The target is a bacterial protein annotated as "pathogenicity locus", possibly a single domain of it, and the starting design is an antibody Fv.

Target: MNNLKEYGKRQKQENSSGSQDLQTVPGIGKRIAQHLNAIGIYCVDDLKGRDPEELYSMDCIQKGFTEDRCELYVFRCAVYYAEHEEHDPEKLKWWYWKDKE

Starting design: VH: DVQLQESGPSLVKPSQTLSLTCSVTGDSVTNQFWSWIRKFPGNRLEYMGYVSDTGKTYYNPSLKSRISITRDTSKNQYYLDLNSVTTEDTATYYCANLAGQYWGQGTLVTVSA VL: DIVLTQSPATLSVTPGNSVSLSCRASQSILNMLHWYQQKSHESPRLLIKATSTLMSGIPSRFSGSGSGTDFTLSINSVETEDFGMYFCQQFRQFPLTFGGGTKLEIK

Predicted complex (target, then binder):
Amino acid sequence: MNNLKEYGKRQKQENSSGSQDLQTVPGIGKRIAQHLNAIGIYCVDDLKGRDPEELYSMDCIQKGFTEDRCELYVFRCAVYYAEHEEHDPEKLKWWYWKDKE
Amino acid sequence: DVQLQESGPSLVKPSQTLSLTCSVTGDSVTNQFWSWIRKFPGNRLEYMGYVSDTGKTYYNPSLKSRISITRDTSKNQYYLDLNSVTTEDTATYYCANLAGQYWGQGTLVTVSA
Amino acid sequence: DIVLTQSPATLSVTPGNSVSLSCRASQSILNMLHWYQQKSHESPRLLIKATSTLMSGIPSRFSGSGSGTDFTLSINSVETEDFGMYFCQQFRQFPLTFGGGTKLEIK
């Protein structure tokens, strides 16, 4: 079960120095938020300008093993979410960000 | 269970391309990120770069356009090419997975005229 | 690049005694630091991930601590199989970097 209960209905996004909670991002539940915290990502603003592949590689290093690829897809979605004020509803689905064959 | 083995020439002339192969057994090359690391005389280690589970690459900026890391999924191998080598590229080269769990035995490559 | 400075460069110890090896980062790396052991003619071996988590199969006499910029690898009651090189490695940012190493040798 995803922790997306407030998906698409998050509180007003602030552009102040305050931070938006990671779990407001579609596909980021408590477990994935903890993984991001372990690599120094604490809020949505911390995702801006980050390379999702690099974040995924750091997560794998932190754990000492290669994480499920679906987590990379969530990171791609999360960086997109953080970098755009308005969002395409299809791009808020983490499986939209799967590798193309 | 996972084993890595480096292979390639032990001697390369300056200005040539240093080419190494890492053979992976016990796992698919498409299941992990795979790295090259080298150890210089004097025990200095340098992280060179990786190829991801989908074939994307990262290269250390210190190596800029001289480095290429590729893979062949049908042979379950990945490769290092380092162009325009000098004697300063003399080192023991290791293949390893990104997480550092599995390492090859290392291969000494000497760059000498 | 993040510079990791290991000290001392060489540490001579009599088996049975305890030692601590230092790794200092040029900027905060949170807890994002690995410790490797490399014995003569062997490949590096990951001992401790993320500052303090022992890898499977690593003896409990090894421990890691620290945060931010100052990190310590401790070996309680050194055994003869422990002699060799020890490297710290950060993964806070790319490029990944290693410390210069500490050689642990018999006194």

All effects on binding are estimated from modeled structures and remain untested by experiment. Numbering runs sequentially along each chain. Binder residues carry VH or VL; all others are the target's.

The Fv sits across a largely helical surface. VH F33 lies against E53, Y56 and S57, while VH L98 and VL H34, F91 and L96 surround I61. CDR-H2 reaches R69. Each trial alters the parent, the best design so far.

## Trial 1: VL F91R

Would the binder bind better or worse after VL F91R? Far worse, by prediction. The parent's CDR-L3 phenylalanine rests on I61 and Q62, whereas the variant has no reliable pose. A flexible, charged side chain probably suits the greasy I61 poorly.

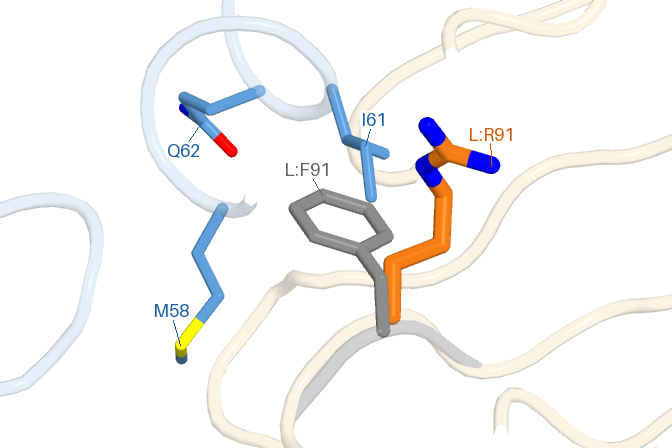
VL F91R laid onto the parent's pose near M58, I61 and Q62, with the old side chain gray, the new orange and the target blue. The close-ups each come from a single predicted structure, whose polar contacts are dashed; the discussion ignores those that don't recur across predictions.

## Trial 2: VH D53H

Does VH D53H gain or lose affinity? It is predicted to gain a great deal, and becomes the parent. The CDR-H2 aspartate forms a salt bridge with R69 but sits near the like-charged E53. Histidine lies against R69 and D99 and hydrogen-bonds to D99, while VH K56 gains a salt bridge with E53. Relieving repulsion plausibly helps.

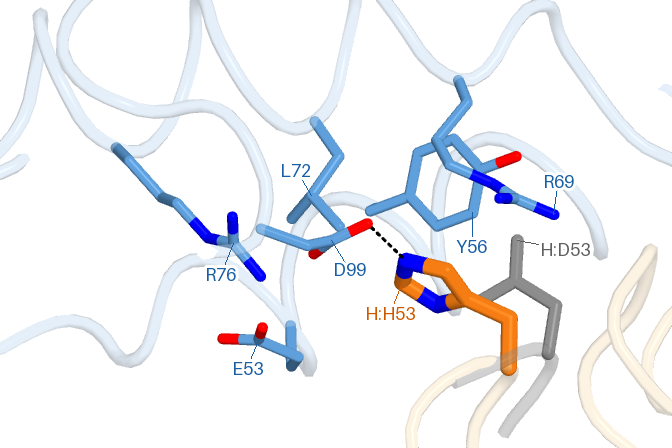
VH D53H near E53, R69 and D99.

## Trial 3: VL N31Y

Were the binder to carry VL N31Y, how would it fare? Likely far worse than the parent. The CDR-L1 asparagine only grazes A38; tyrosine contacts Y7 and A38 and hydrogen-bonds to the A38 backbone. These added contacts leave the loss unexplained.

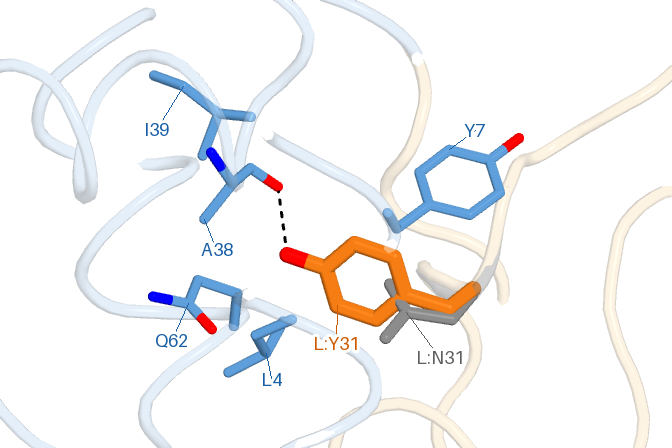
VL N31Y near Y7 and A38, with the old binder laid onto the new pose.

## Trial 4: VL M55Q and F94Y

Is the binder improved by VL M55Q with VL F94Y? The prediction says so, and both replacements are kept. VL 55, in CDR-L2, only brushes G64 either way. At VL 94, in CDR-L3, tyrosine stays against E54 and trades M58 contact for a hydrogen bond to S57. Its hydroxyl may help, though neither replacement is tested alone.

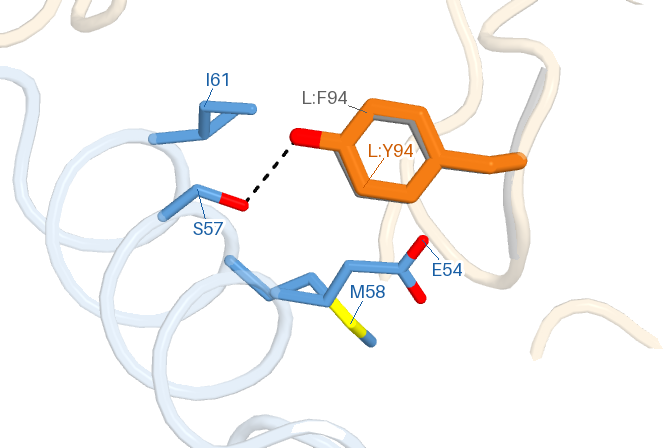
VL F94Y near E54, S57 and M58, with the old binder laid onto the new pose.

## Trial 5: VH N31Q and VL F91Y

Would binding be better or worse after VH N31Q and VL F91Y? Neither; it is expected to be similar, so the parent stays. VH 31, in CDR-H1, remains marginal to T66 and R69. VL Y91 keeps the ring against I61 and Q62 and adds a hydrogen bond to Q62, but VL H34 loses contact with Q62.

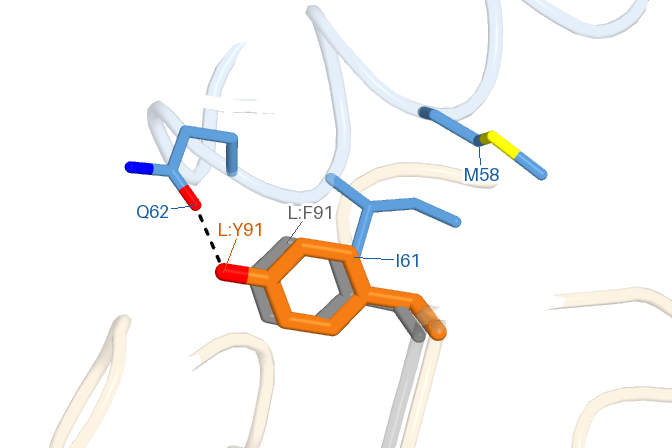
VL F91Y near I61 and Q62.

## Trial 6: VH H53S and A99H

Does pairing VH H53S with VH A99H raise or lower affinity? The model lowers it sharply. Serine gives up histidine's contacts with R69 and D99. In CDR-H3, VH H99 hydrogen-bonds to the I61 and G64 backbones but loses alanine's contact with F65, and VH Q32 lets go of T66. Either replacement could be responsible.

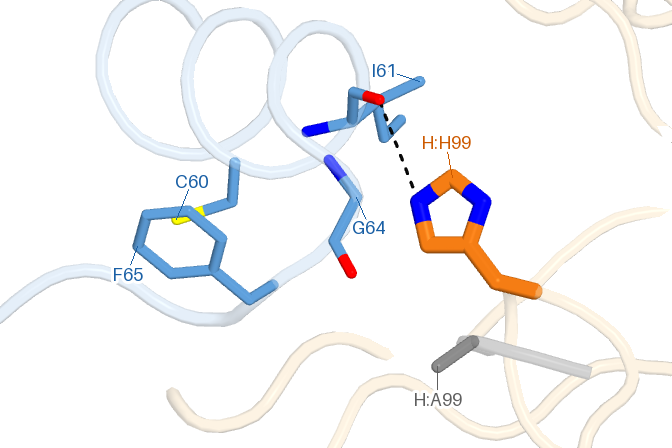
VH A99H near I61, G64 and F65, with the old binder laid onto the new pose.

## Trial 7: VL F91Y

How would the binder fare with VL F91Y alone? Likely on par with the parent, which stays. Again the hydroxyl bonds to Q62 as VL H34 loses contact there, perhaps an even trade. Either ring seems to serve against I61.

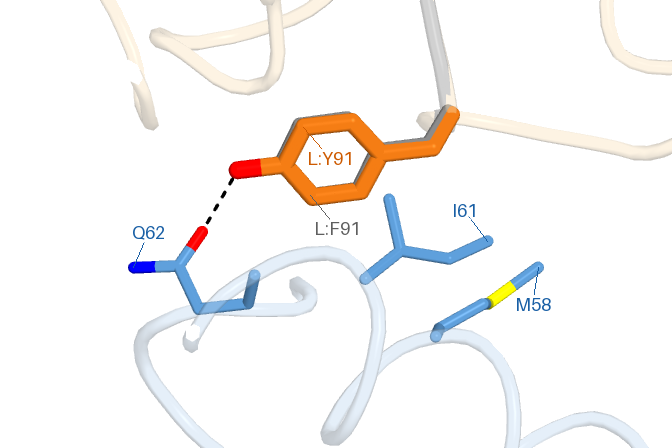
VL F91Y beside M58, I61 and Q62.

## Trial 8: VL L30F

Is VL L30F an improvement? Apparently not; predicted binding worsens. The CDR-L1 leucine skims G40 and Y42, and phenylalanine finds no lasting contact. The larger ring may leave greasy surface exposed for no return.

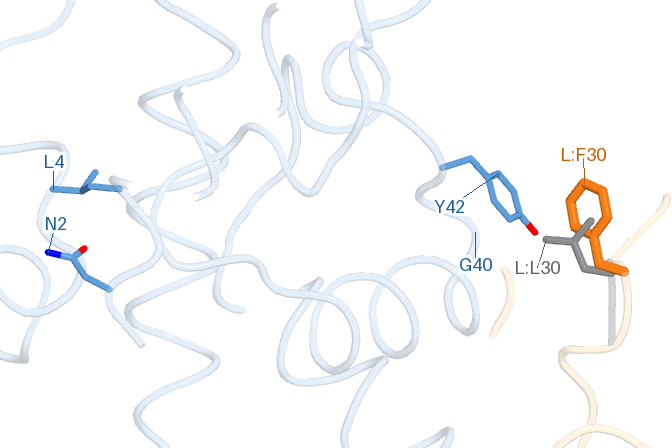
VL L30F near G40 and Y42.

## Trial 9: VH H53Y and VL F91Y

Would VH H53Y with VL F91Y bind better or worse? Worse, the model suggests. VL Y91 behaves as before and is neutral alone, which points to VH Y53. That tyrosine contacts Y56, R69 and L72 and hydrogen-bonds to Y56, but leaves D99. Histidine's smaller ring may fit this polar spot better.

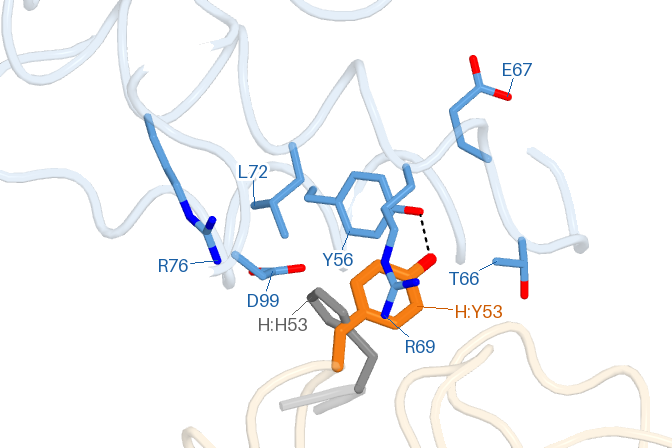
VH H53Y near Y56, R69, L72 and D99.

## Trial 10: VH L98I and VL L30N

Is affinity gained or lost with VH L98I and VL L30N? A gain is predicted, and both enter the parent. The CDR-H3 isoleucine keeps leucine's contacts with S57 and I61 and adds C60. VL N30 turns a glancing contact into a hydrogen bond with Y42. Either could help. Meanwhile VH H53 exchanges D99 for Y56, so its bond to D99 appears dispensable.

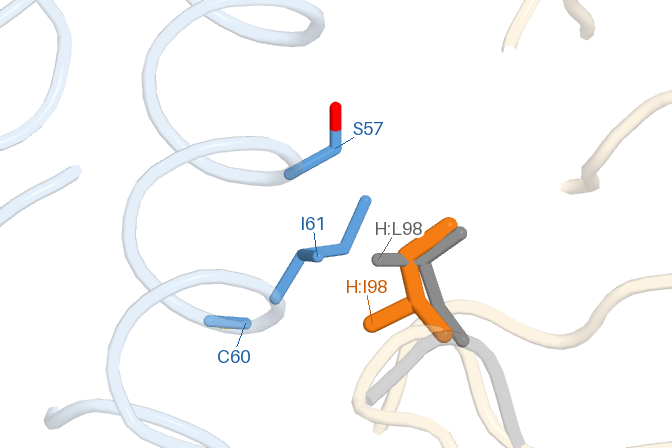
VH L98I near S57, C60 and I61.

## Trial 11: VH A99L and VL K49Y

Were the binder to carry VH A99L and VL K49Y, how would it compare? Likely far worse. Leucine gains I61 but loses G64, and the framework tyrosine forfeits lysine's hydrogen bond to the K63 backbone. The pose moves, and VH Q32 parts from T66. Added bulk at either position may crowd the loop around G64.

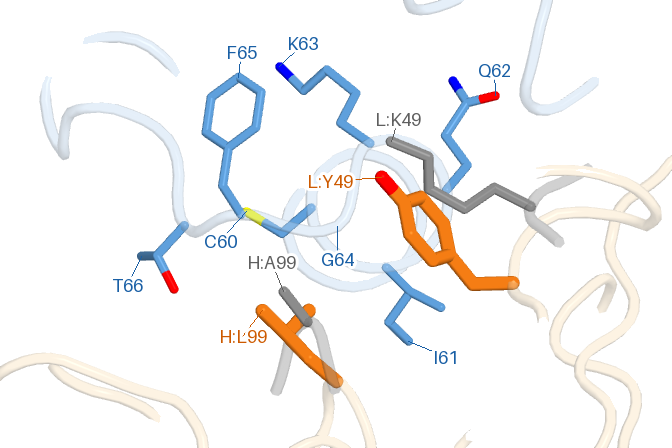
VH A99L and VL K49Y near I61, K63, G64 and F65.

## Trial 12: VL F91A and Y94T

Do VL F91A and VL Y94T improve the binder? It appears not; predicted binding falls steeply and no dependable pose emerges. In the parent, these rings cover E54, M58, I61 and Q62. Small side chains presumably cannot fill that space, though their separate effects are unknown.

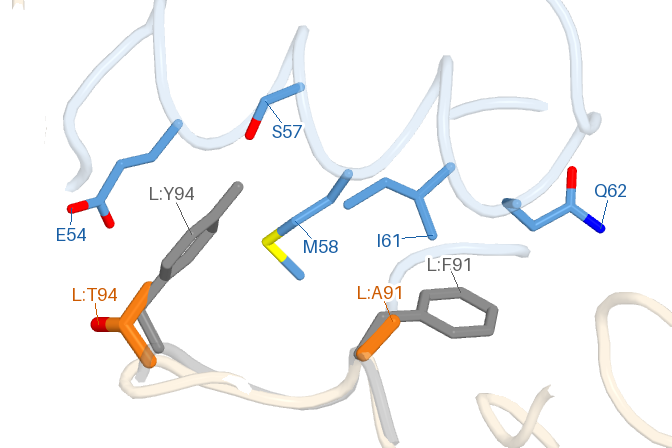
VL F91A and Y94T laid onto the parent's pose near E54, M58, I61 and Q62.

## Trial 13: VH Y58S and A99V

Would binding be better or worse after VH Y58S and VH A99V? Worse, by prediction. In CDR-H2, serine hydrogen-bonds to E54, which tyrosine only grazes. Valine adds I61 to alanine's contacts, yet VH Q32 no longer rests on T66, nor VH Y50 on S57. Bulk at VH 99 may unsettle its neighbors, but the serine could also contribute.

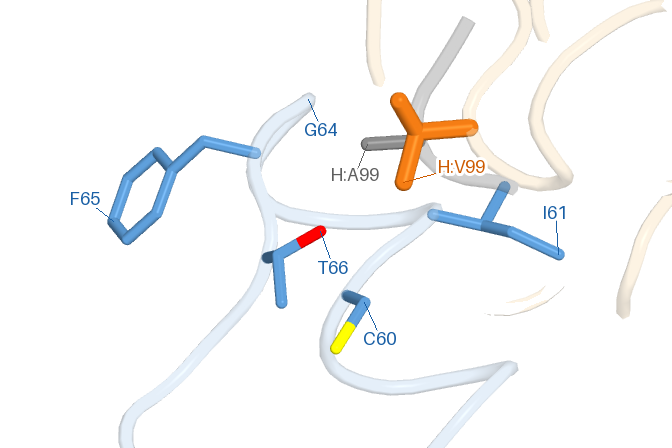
VH A99V near C60, I61, G64 and F65.

## Trial 14: VH T54S and N97F

Does the variant with VH T54S and VH N97F gain or lose affinity? It is expected to lose. In CDR-H2, serine loosens threonine's contact with D99. In CDR-H3, phenylalanine reaches C60, where asparagine only skims T66. The salt bridge from VH K56 to E53 also disappears, so scattered losses may outweigh the new contact.

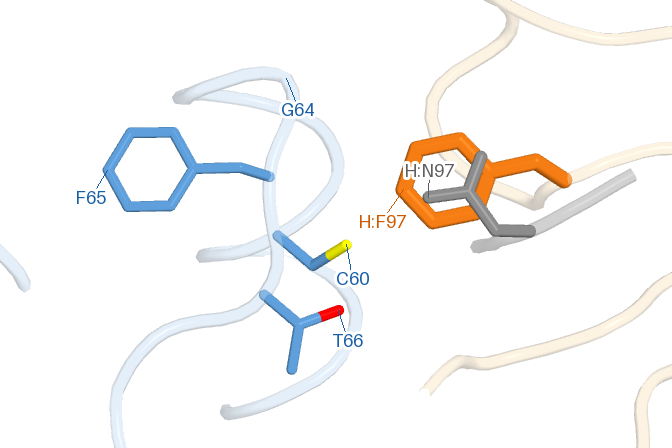
VH N97F near C60, F65 and T66.

## Trial 15: VH Y50K

How would the binder fare carrying VH Y50K? Likely far worse than the parent. The CDR-H2 tyrosine lies on S57 and hydrogen-bonds to the E54 backbone. Lysine forms a salt bridge with E54 instead, while VH K56 loses its own with E53. Charge pairing seems a poor substitute for the ring.

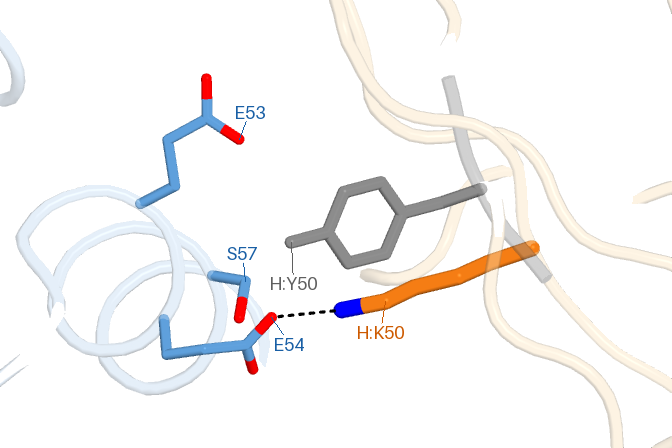
VH Y50K near E53, E54 and S57.

## Trial 16: VH S52N and I98N

Is the binder improved by VH S52N and VH I98N? Apparently not; modeled binding is much weaker. VH N52, in CDR-H2, hydrogen-bonds to E53, which serine only brushes. VH N98 bonds to S57 but abandons C60 and I61. Uncovering that nonpolar patch is a plausible cause, though neither replacement is isolated.

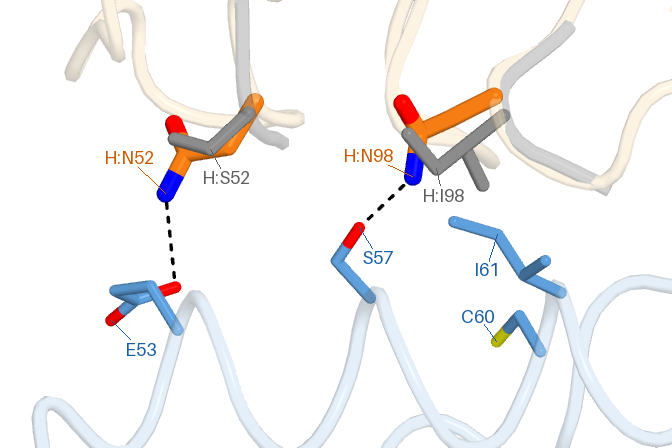
VH S52N and I98N near E53, S57, C60 and I61.

## Trial 17: VH Y50R

Would the binder hold the target more or less tightly after VH Y50R? Far less tightly, according to the model. Arginine makes only slight contact with E53, E54 and S57, losing tyrosine's backbone bond and close fit. As with lysine, nearby acids do not seem to make up for the missing ring.

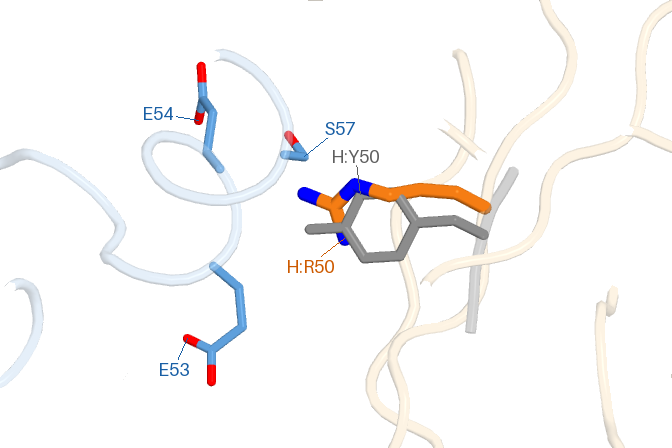
VH Y50R beside E53, E54 and S57.

## What the target wants

The best design comes from trial 10 and carries VH D53H and L98I with VL L30N, M55Q and F94Y. It is predicted to bind far better than the start, with a confidently modeled interface.

Final design: VH: DVQLQESGPSLVKPSQTLSLTCSVTGDSVTNQFWSWIRKFPGNRLEYMGYVSHTGKTYYNPSLKSRISITRDTSKNQYYLDLNSVTTEDTATYYCANIAGQYWGQGTLVTVSA VL: DIVLTQSPATLSVTPGNSVSLSCRASQSINNMLHWYQQKSHESPRLLIKATSTLQSGIPSRFSGSGSGTDFTLSINSVETEDFGMYFCQQFRQYPLTFGGGTKLEIK

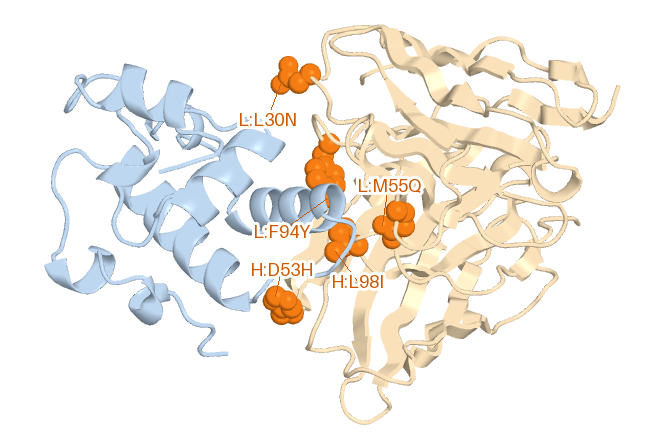
The final complex, with the target pale blue, the binder pale orange and side chains that differ from the start as orange spheres.

The predictions favor close cover of the helical stretch from E53 to Q62: tyrosine at VH 50, phenylalanine or tyrosine at VL 91, and a branched nonpolar side chain at VH 98. VH F33 and VL H34 and L96 also carry this interface, though none is varied. Around it, they favor histidine at VH 53 beside R69. Tyrosine at VL 94 and asparagine at VL 30 offer hydrogen bonds to S57 and Y42, each supported only as part of a pair. Alanine looks safest at VH 99, although every larger residue there comes with another replacement.

The predictions disfavor positive charge at VH 50 or VL 91, aspartate at VH 53, shrinking both CDR-L3 rings, and large rings at VL 30 or 31. A new hydrogen bond or salt bridge is no assurance of better predicted binding, especially when existing packing is lost.